# Designing a minibinder for a group-specific protein from Bacilli

The target is a group-specific protein from Bacilli, possibly a single domain of it.

Target sequence: MTLYSVLVANSALQTVDCTGIAEITVRELKKLYPITESTPTQSWHLMDDDARVLHAADESAFENLNIFEWNNPPYDLEFYNEKSFVYGIEGNWGPQFLEDFLSYLKEHIQPEQGAELIRFWAGDYDKKLKSRRITMEDLELHHLESLKNEEYIRVAFV

Starting binder: RRRRRTLKHFVAFRFEEDGLTQIKAFFYYEDEDGIEIEEQVVFRVRDVDGFRSYLRDFLYFLRRD

Predicted starting complex, target first:
């Protein structure tokens, strides 16, 4: 069902979270969504003000770039990757995601790290990946735009 | 015909039941008439470090309504 996008490398990479999902207190949540006389009762209203919750303010939590350390990646990744540092990439590959992803790559990825982007569908073992190489010095937005609809591809950032 | 609901926000918190960590999430959508709807789901997870991943998968399925 899900097309996975995974970033792998021979050394640790920086993570980034542009989603807006944050742990905040119920006190802070009450500032964001003030309880008024006309406010329907919501389940968190009776929680302690110091209780901590995860919150997102809109659907950008699904759309924006998130690169996270993936401690339990899908087993299918083992057919494509032997590198030790594994990160998941999430977002909708829209314009904001692509700008942020380009900035991330230019700022945080060095050629010697052996970083690769791998895109694949879960459940299809033994697929042959298409291969691309992108020289970091030549990296531009259009290289990333071209990947939005790619499946079963390995992109080396060299 | 699929109706597309726009997520306005969500709130989630951890709680303990029978020694197991569980996550209760509340999703707030706006329907066609502009009325905010609350939906809730309980996630039973052994590893709360994966909470964002589970939440993300759940929100993806809700968007497909």
């Amino acid at each position: 069902m899900t097309l996975y996008s995974v970033l792998v490398a021979n050394s640790a990479l920086q993570t980034v979270d542009c989603t807006g999902i944050a742990e905040i207190t119920v006190r802070e949540l009450k500032k964001l969504y003030p309880i008024t006389e006309s406010t329907p009762t919501q389940s968190w209203h009776l929680m302690d003000d110091d209780a901590r919750v995860l919150h997102a303010a809109d659907e950008s939590a699904f759309e924006n770039l998130n690169i996270f350390e993936w401690n339990n990646p899908p087993y299918d990744l083992e057919f494509y990757n032997e590198k030790s540092f594994v990160y998941g990439i999430e977002g909708n590959w829209g314009p904001q995601f692509l700008e942020d992803f380009l900035s991330y790559l230019k700022e945080h990825i060095q050629p010697e790290q052996g970083a690769e982007l791998i895109r694949f569908w879960a459940g299809d073992y033994d697929k042959k990946l298409k291969s691309r190489r992108i020289t970091m010095e030549d990296l531009e937005l259009h290289h990333l735009e071209s990947l939005k609809n790619e499946e079963y591809i390995r992109v080396a950032f060299v | 015909r699929r109706r597309r609901r726009t997520l306005k926000h969500f709130v989630a918190f951890r709680f303990e039941e029978d020694g197991l960590t569980q996550i209760k999430a509340f999703f707030y959508y706006e329907d066609e008439d502009g009325i905010e709807i609350e939906e809730q789901v309980v996630f039973r997870v052994r590893d709360v470090d994966g909470f964002r991943s589970y939440l993300r998968d759940f929100l993806y399925f809700l968007r497909r309504d």

All structures and changes in binding described here are predicted, not measured.

## The binder's sheet and helix

The first mutant changes the binder from H to K at position 9 and R to I at position 52. Its predicted binding outcome, with the starting design as the baseline, is a loss. Neither sequence docks reliably, so contacts cannot explain the effect of these strand and helix mutations.

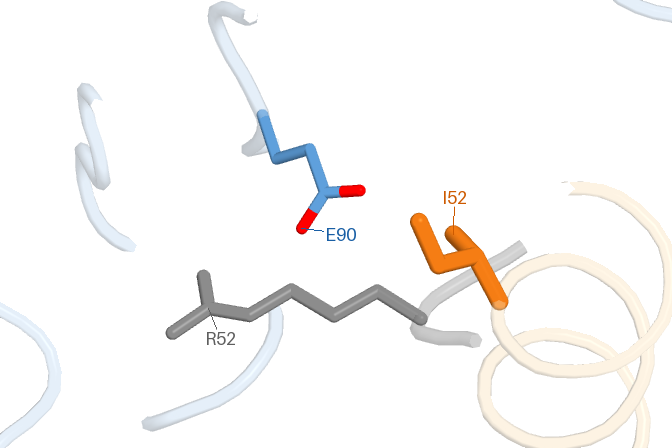
R to I at position 52 near target E90, with the old binder laid onto the new pose; old side chains are gray, new ones orange and target residues blue. Each close-up shows one of several predicted models, with close polar atoms joined by dashes; the description keeps to bonds found in a majority of the models.

Computed against the baseline, L to R at position 59 is flat for binding. Putting a charge at this helix position leaves the binder's placement uncertain.

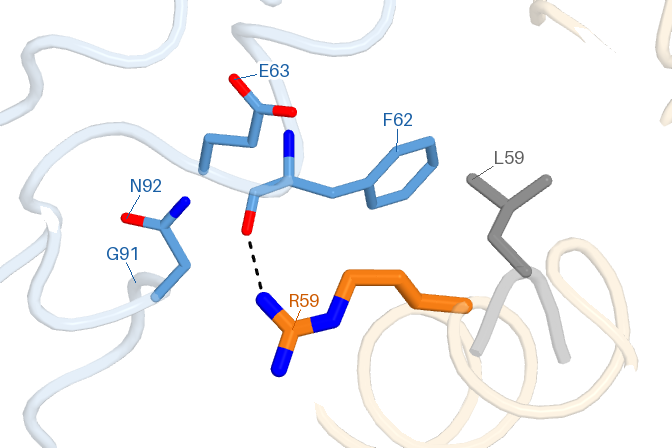
L to R at position 59, with target F62, E63, G91 and N92.

With F to W at position 26 and E to F at position 38, the binder is expected to be on par with the baseline. The new rings, on the second and third strands, do find partners: W26 rests against target Q42, S43 and W44, and F38 against Q42. Plausible contacts alone need not improve a design, and these mutations are dropped.

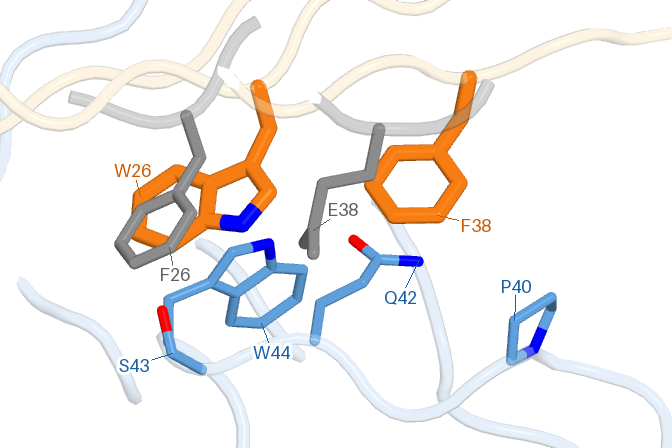
F to W at position 26 and E to F at position 38, with target P40, Q42, S43 and W44.

The mutant with H to M at position 9, V to S at position 11, Y to Q at position 28 and E to S at position 38 is predicted to keep its affinity. These changes span all three strands but yield no dependable pose to interpret.

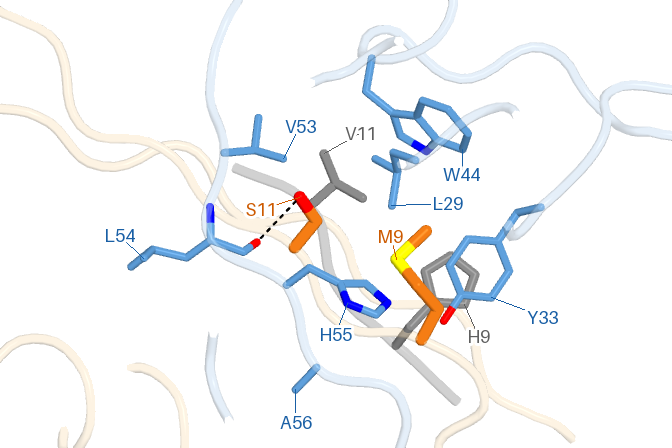
H to M at position 9 and V to S at position 11, with target Y33, W44 and V53 to A56.

For F to L at position 13, E to H at position 38, R to K at position 56 and L to K at position 59, the predicted outcome is a loss against the baseline. Docking remains uncertain and offers no explanation.

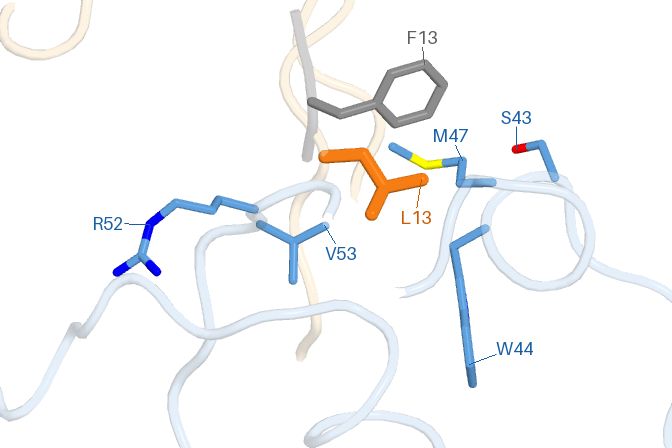
F to L at position 13, with target S43, W44, M47, R52 and V53.

Computed alone, R to K at position 56 leaves binding level with the baseline. The helix lysine forms a salt bridge with target E90, but arginine carries the same charge, which may explain why little changes.

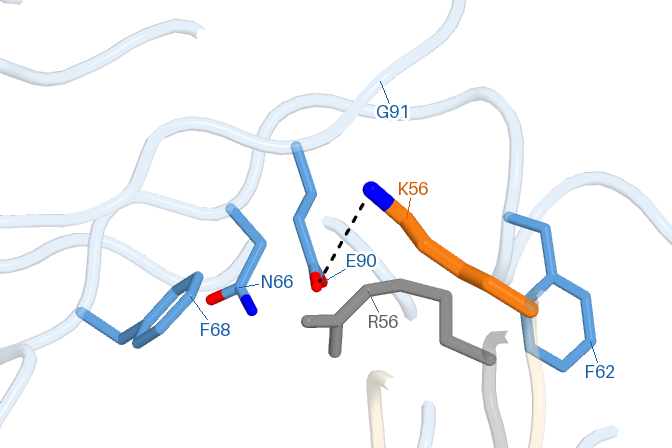
R to K at position 56, with target F62, N66, F68 and E90.

A binder with L to S at position 7, V to I at position 11, E to Y at position 38 and L to F at position 59 is expected to be looser than the baseline. No trustworthy pose shows why, and the starting design stays.

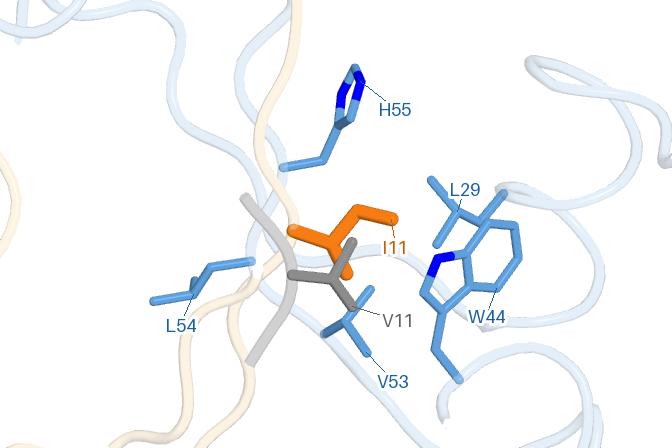
V to I at position 11, with target L29, W44 and V53 to H55.

## The helix face and the first strand

The mutant with R to F at position 56 and L to Y at position 59 is predicted to gain affinity, and becomes the baseline. The binder now has a defined pose. Both new helix rings lie against target F62, and Y59 also packs against and hydrogen bonds to target E59. Burying the target's phenylalanine between aromatic side chains probably helps, though neither mutation can take sole credit.

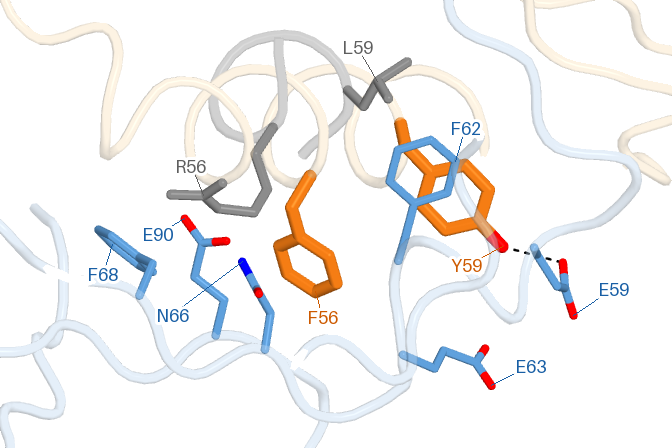
R to F at position 56 and L to Y at position 59, with target E59, F62 and E63.

Combining F to L at position 10, F to L at position 51, R to I at position 52 and F to I at position 56 gives a large predicted loss against the baseline. The defined pose disappears. Binder F10 had paired its backbone with target A56 and touched F62, while F51 covered target L54, R52 formed a salt bridge with target D17, and F56 met target F62. Removing three rings and a charge together may leave too little support.

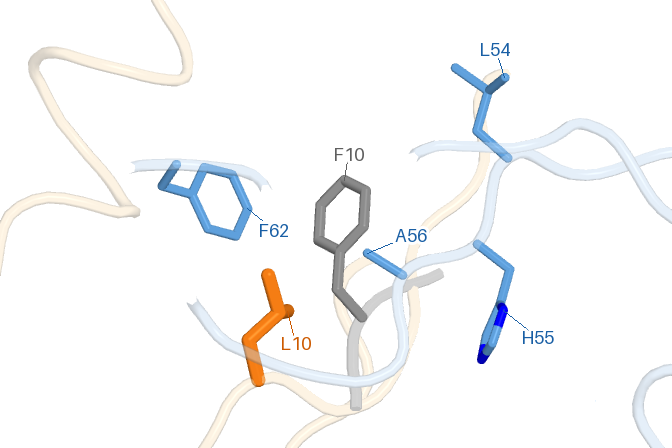
F to L at position 10, with the mutant laid onto the earlier pose beside target L54, H55, A56 and F62.

Computed against the baseline, H to Y at position 9 is positive for binding and is carried forward. On the first strand, histidine touched only target Y33. Tyrosine keeps that contact, adds target H55 and hydrogen bonds to target W44. Its longer reach and polar tip appear to suit this group of aromatic residues.

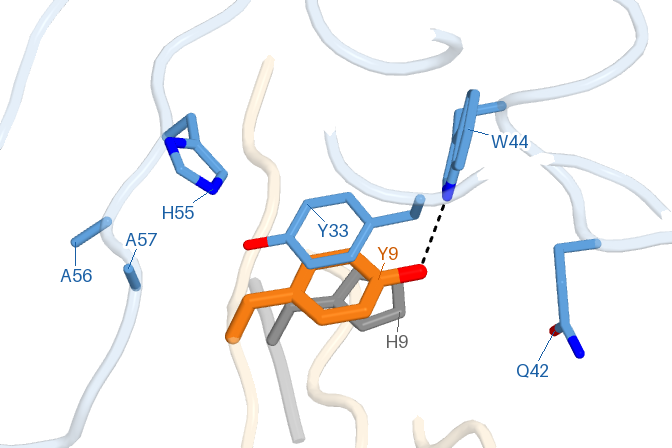
H to Y at position 9, with target Y33, Q42, W44 and H55.

With F to T at position 13, D to T at position 47, R to F at position 52 and F to M at position 56, the binder is expected to match the baseline. T13 still meets target M47 and V53, and M56 still meets target F62. In the loop, T47 gives up the aspartate's hydrogen bond to target W70. F52 loses the salt bridge to target D17 but stays against I21. Either those polar contacts matter little or other changes offset their loss. The baseline is unchanged.

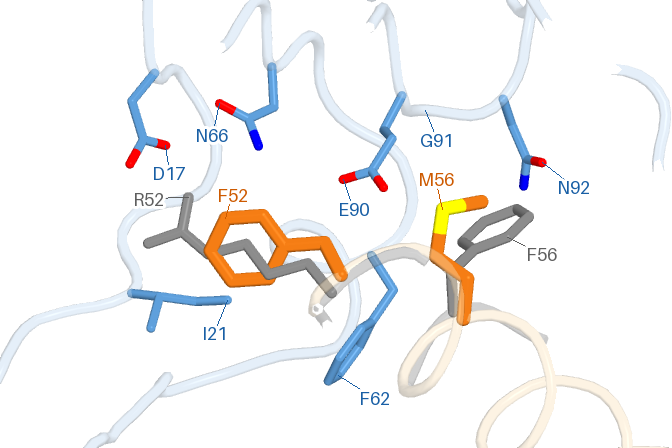
R to F at position 52 and F to M at position 56, with target D17, I21, F62 and G91.

The mutant with F to L at position 10 and E to F at position 36 is predicted to gain affinity, and both mutations are kept. L10 loses contact with target I21 but preserves the backbone bond to A56 and the packing against F62. On the third strand, E36 only grazed target Q42, whereas F36 covers both P40 and Q42. Binder Y9 also gains a hydrogen bond to target Q42. A ring against proline is a plausible source of the gain, but is not tested alone.

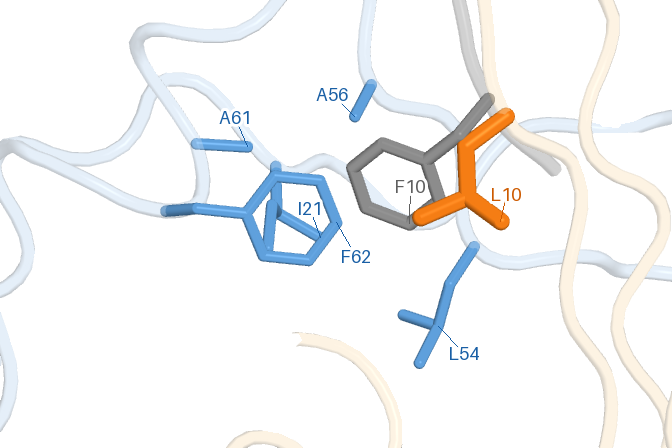
F to L at position 10, with target I21, L54, A56 and F62.

For K to L at position 8, L to Q at position 10, Y to S at position 28 and F to V at position 56, the predicted outcome is a large loss against the baseline. Reliable docking vanishes. Binder K8 had only brushed the target, but L10 and F56 both lay against target F62, and Y28 covered target Q42 and W44. Polar or shorter replacements probably weaken both patches.

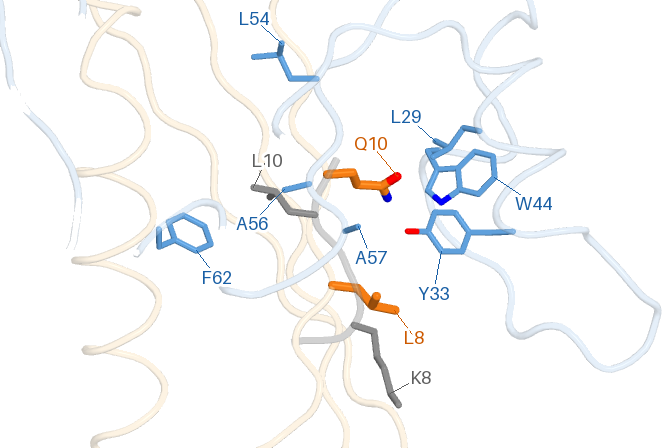
L to Q at position 10 and K to L at position 8, with the mutant laid onto the earlier pose beside target W44, A56, A57 and F62.

## The first strand's start, the loop and the helix

Computed against the baseline, the combination of L to Y at position 7, F to Q at position 13, G to I at position 50 and R to Y at position 52 is strongly positive for binding. It becomes the new baseline. Y7 keeps leucine's contacts with target D58, E59 and F62 and adds a hydrogen bond to the target's A56 backbone. I50 packs against target F68 and W70, which glycine scarcely reached. Y52 replaces the salt bridge to target D17 with a hydrogen bond and lies along T19, I21 and N66. Q13 retains target M47 but loses V53. The added packing and hydrogen bonding probably share the credit.

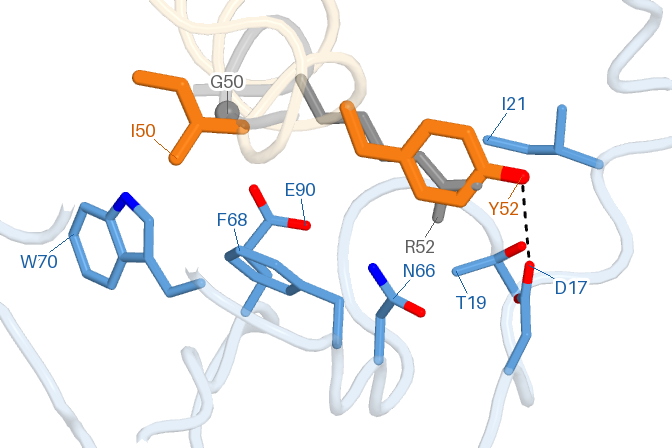
R to Y at position 52 and G to I at position 50, with target D17, T19, I21, F68 and W70.

With Y to L at position 7 and S to P at position 53, the binder is expected to be much looser than the baseline. L7 loses the bond to target A56. In the helix, S53 had bonded to target E90 through both backbone and side chain. Proline, lacking an amide hydrogen and a hydroxyl, can do neither and instead touches target F68 and W70. The neighbouring binder loop also loses contacts with those two residues.

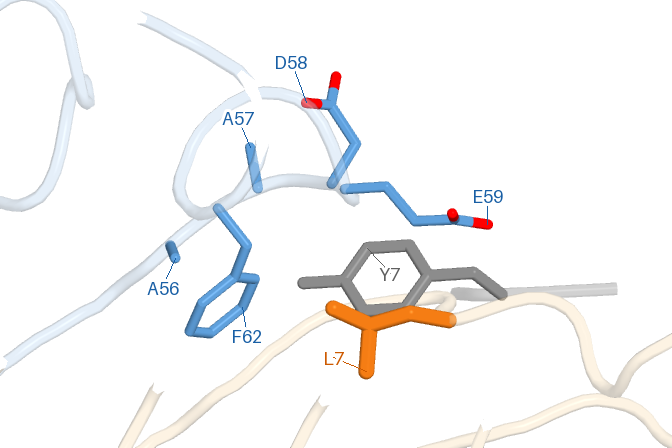
Y to L at position 7, with target A56 to E59 and F62.

The mutant with only Y to L at position 7 is predicted to lose affinity against the baseline. Leucine still touches target D58 and E59 but loses F62 and the bond to A56. Binder Y60 and R63 also lose their polar contacts with target F62 and E63. This isolates the value of Y7, and the milder loss suggests that proline added its own penalty in the previous mutant.

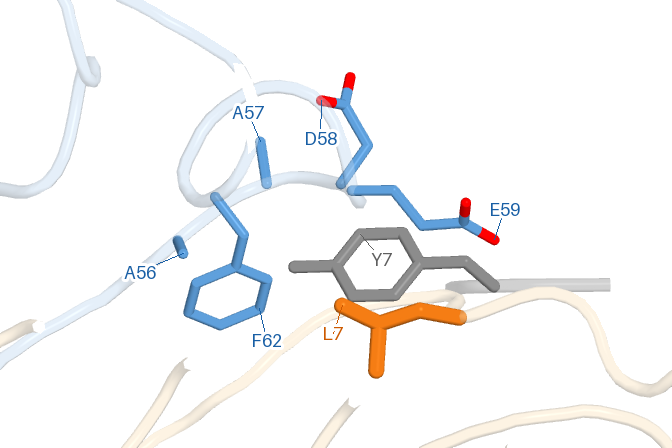
Y to L at position 7 as a single mutation, with target A56 to E59 and F62.

For Y to L at position 7 with Y to F at position 9, the predicted outcome is a loss against the baseline. Here L7 keeps all three packing partners but still lacks the bond to target A56, pointing to the tyrosine hydroxyl as the likely asset. F9 stays against target Y33 and H55 but cannot bond to Q42 or W44. Since L7 alone gives a comparable loss, the cost of F9 is unclear.

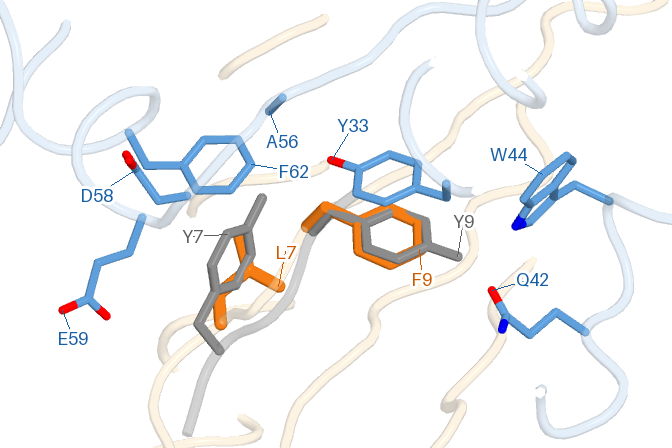
Y to F at position 9 and Y to L at position 7, with target Y33, Q42, W44, A56 and F62.

Computed against the baseline, F to M at position 36 with F to Y at position 56 is strongly negative for binding. M36 only skims target P40 and Q42. Y56 keeps target F62 but loses E90, and its hydroxyl finds no partner. Binder Y7 also loses its bond to target A56, suggesting a wider shift in the fit. The two mutations' effects cannot be separated.

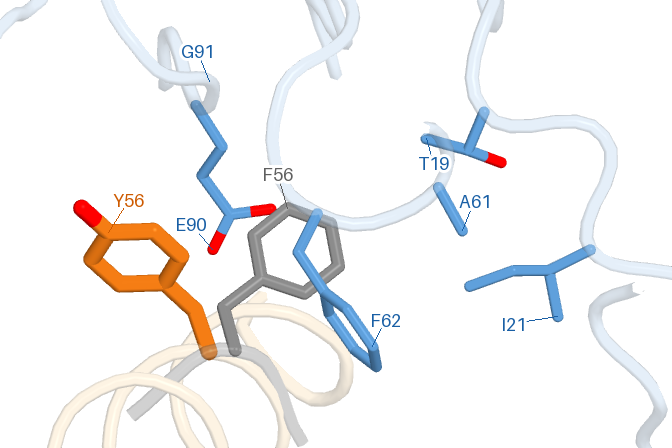
F to Y at position 56, with target T19, I21, F62 and E90.

## What the target wants

The best design is the baseline that acquired Y7, Q13, I50 and Y52, and it also carries Y9, L10, F36, F56 and Y59. It has a confidently modelled interface and is predicted to bind far better than the start.

Final binder: RRRRRTYKYLVAQRFEEDGLTQIKAFFYYEDEDGIFIEEQVVFRVRDVDIFYSYLFDFYYFLRRD

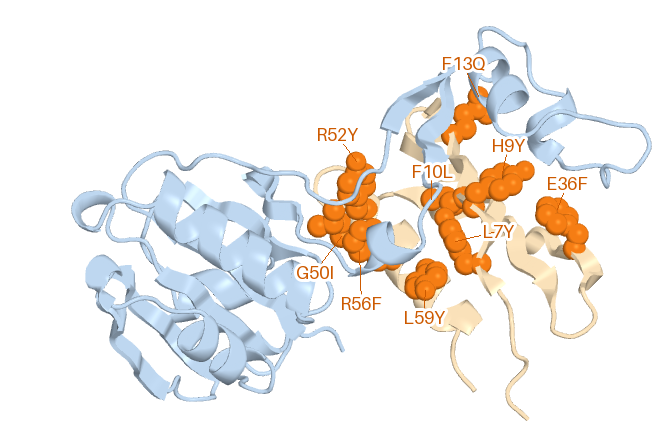
The final complex, with the target pale blue, the binder pale orange and side chains that differ from the start as orange spheres.

The predictions favor a first strand that pairs with the target's backbone, binder L10 with target A56 and binder A12 with target L54. Tyrosines at binder positions 7 and 9 add packing and hydrogen bonds, and these have the most direct support from single mutations.

Around target F62, the predictions favor hydrophobic cover from binder L10, F27, F56 and Y59. Elsewhere they favor rings at binder positions 28 and 36 against the target's P40 to W44 stretch, isoleucine at 50 against target F68 and W70, tyrosine at 52 toward target D17 and I21, and serine at 53 to bond with target E90. Binder position 13 appears tolerant.

The predictions argue against leucine at position 7 and probably proline at 53. On evidence from combined mutations only, they also disfavor glutamine at 10, serine at 28, methionine at 36, and isoleucine, valine or tyrosine at 56.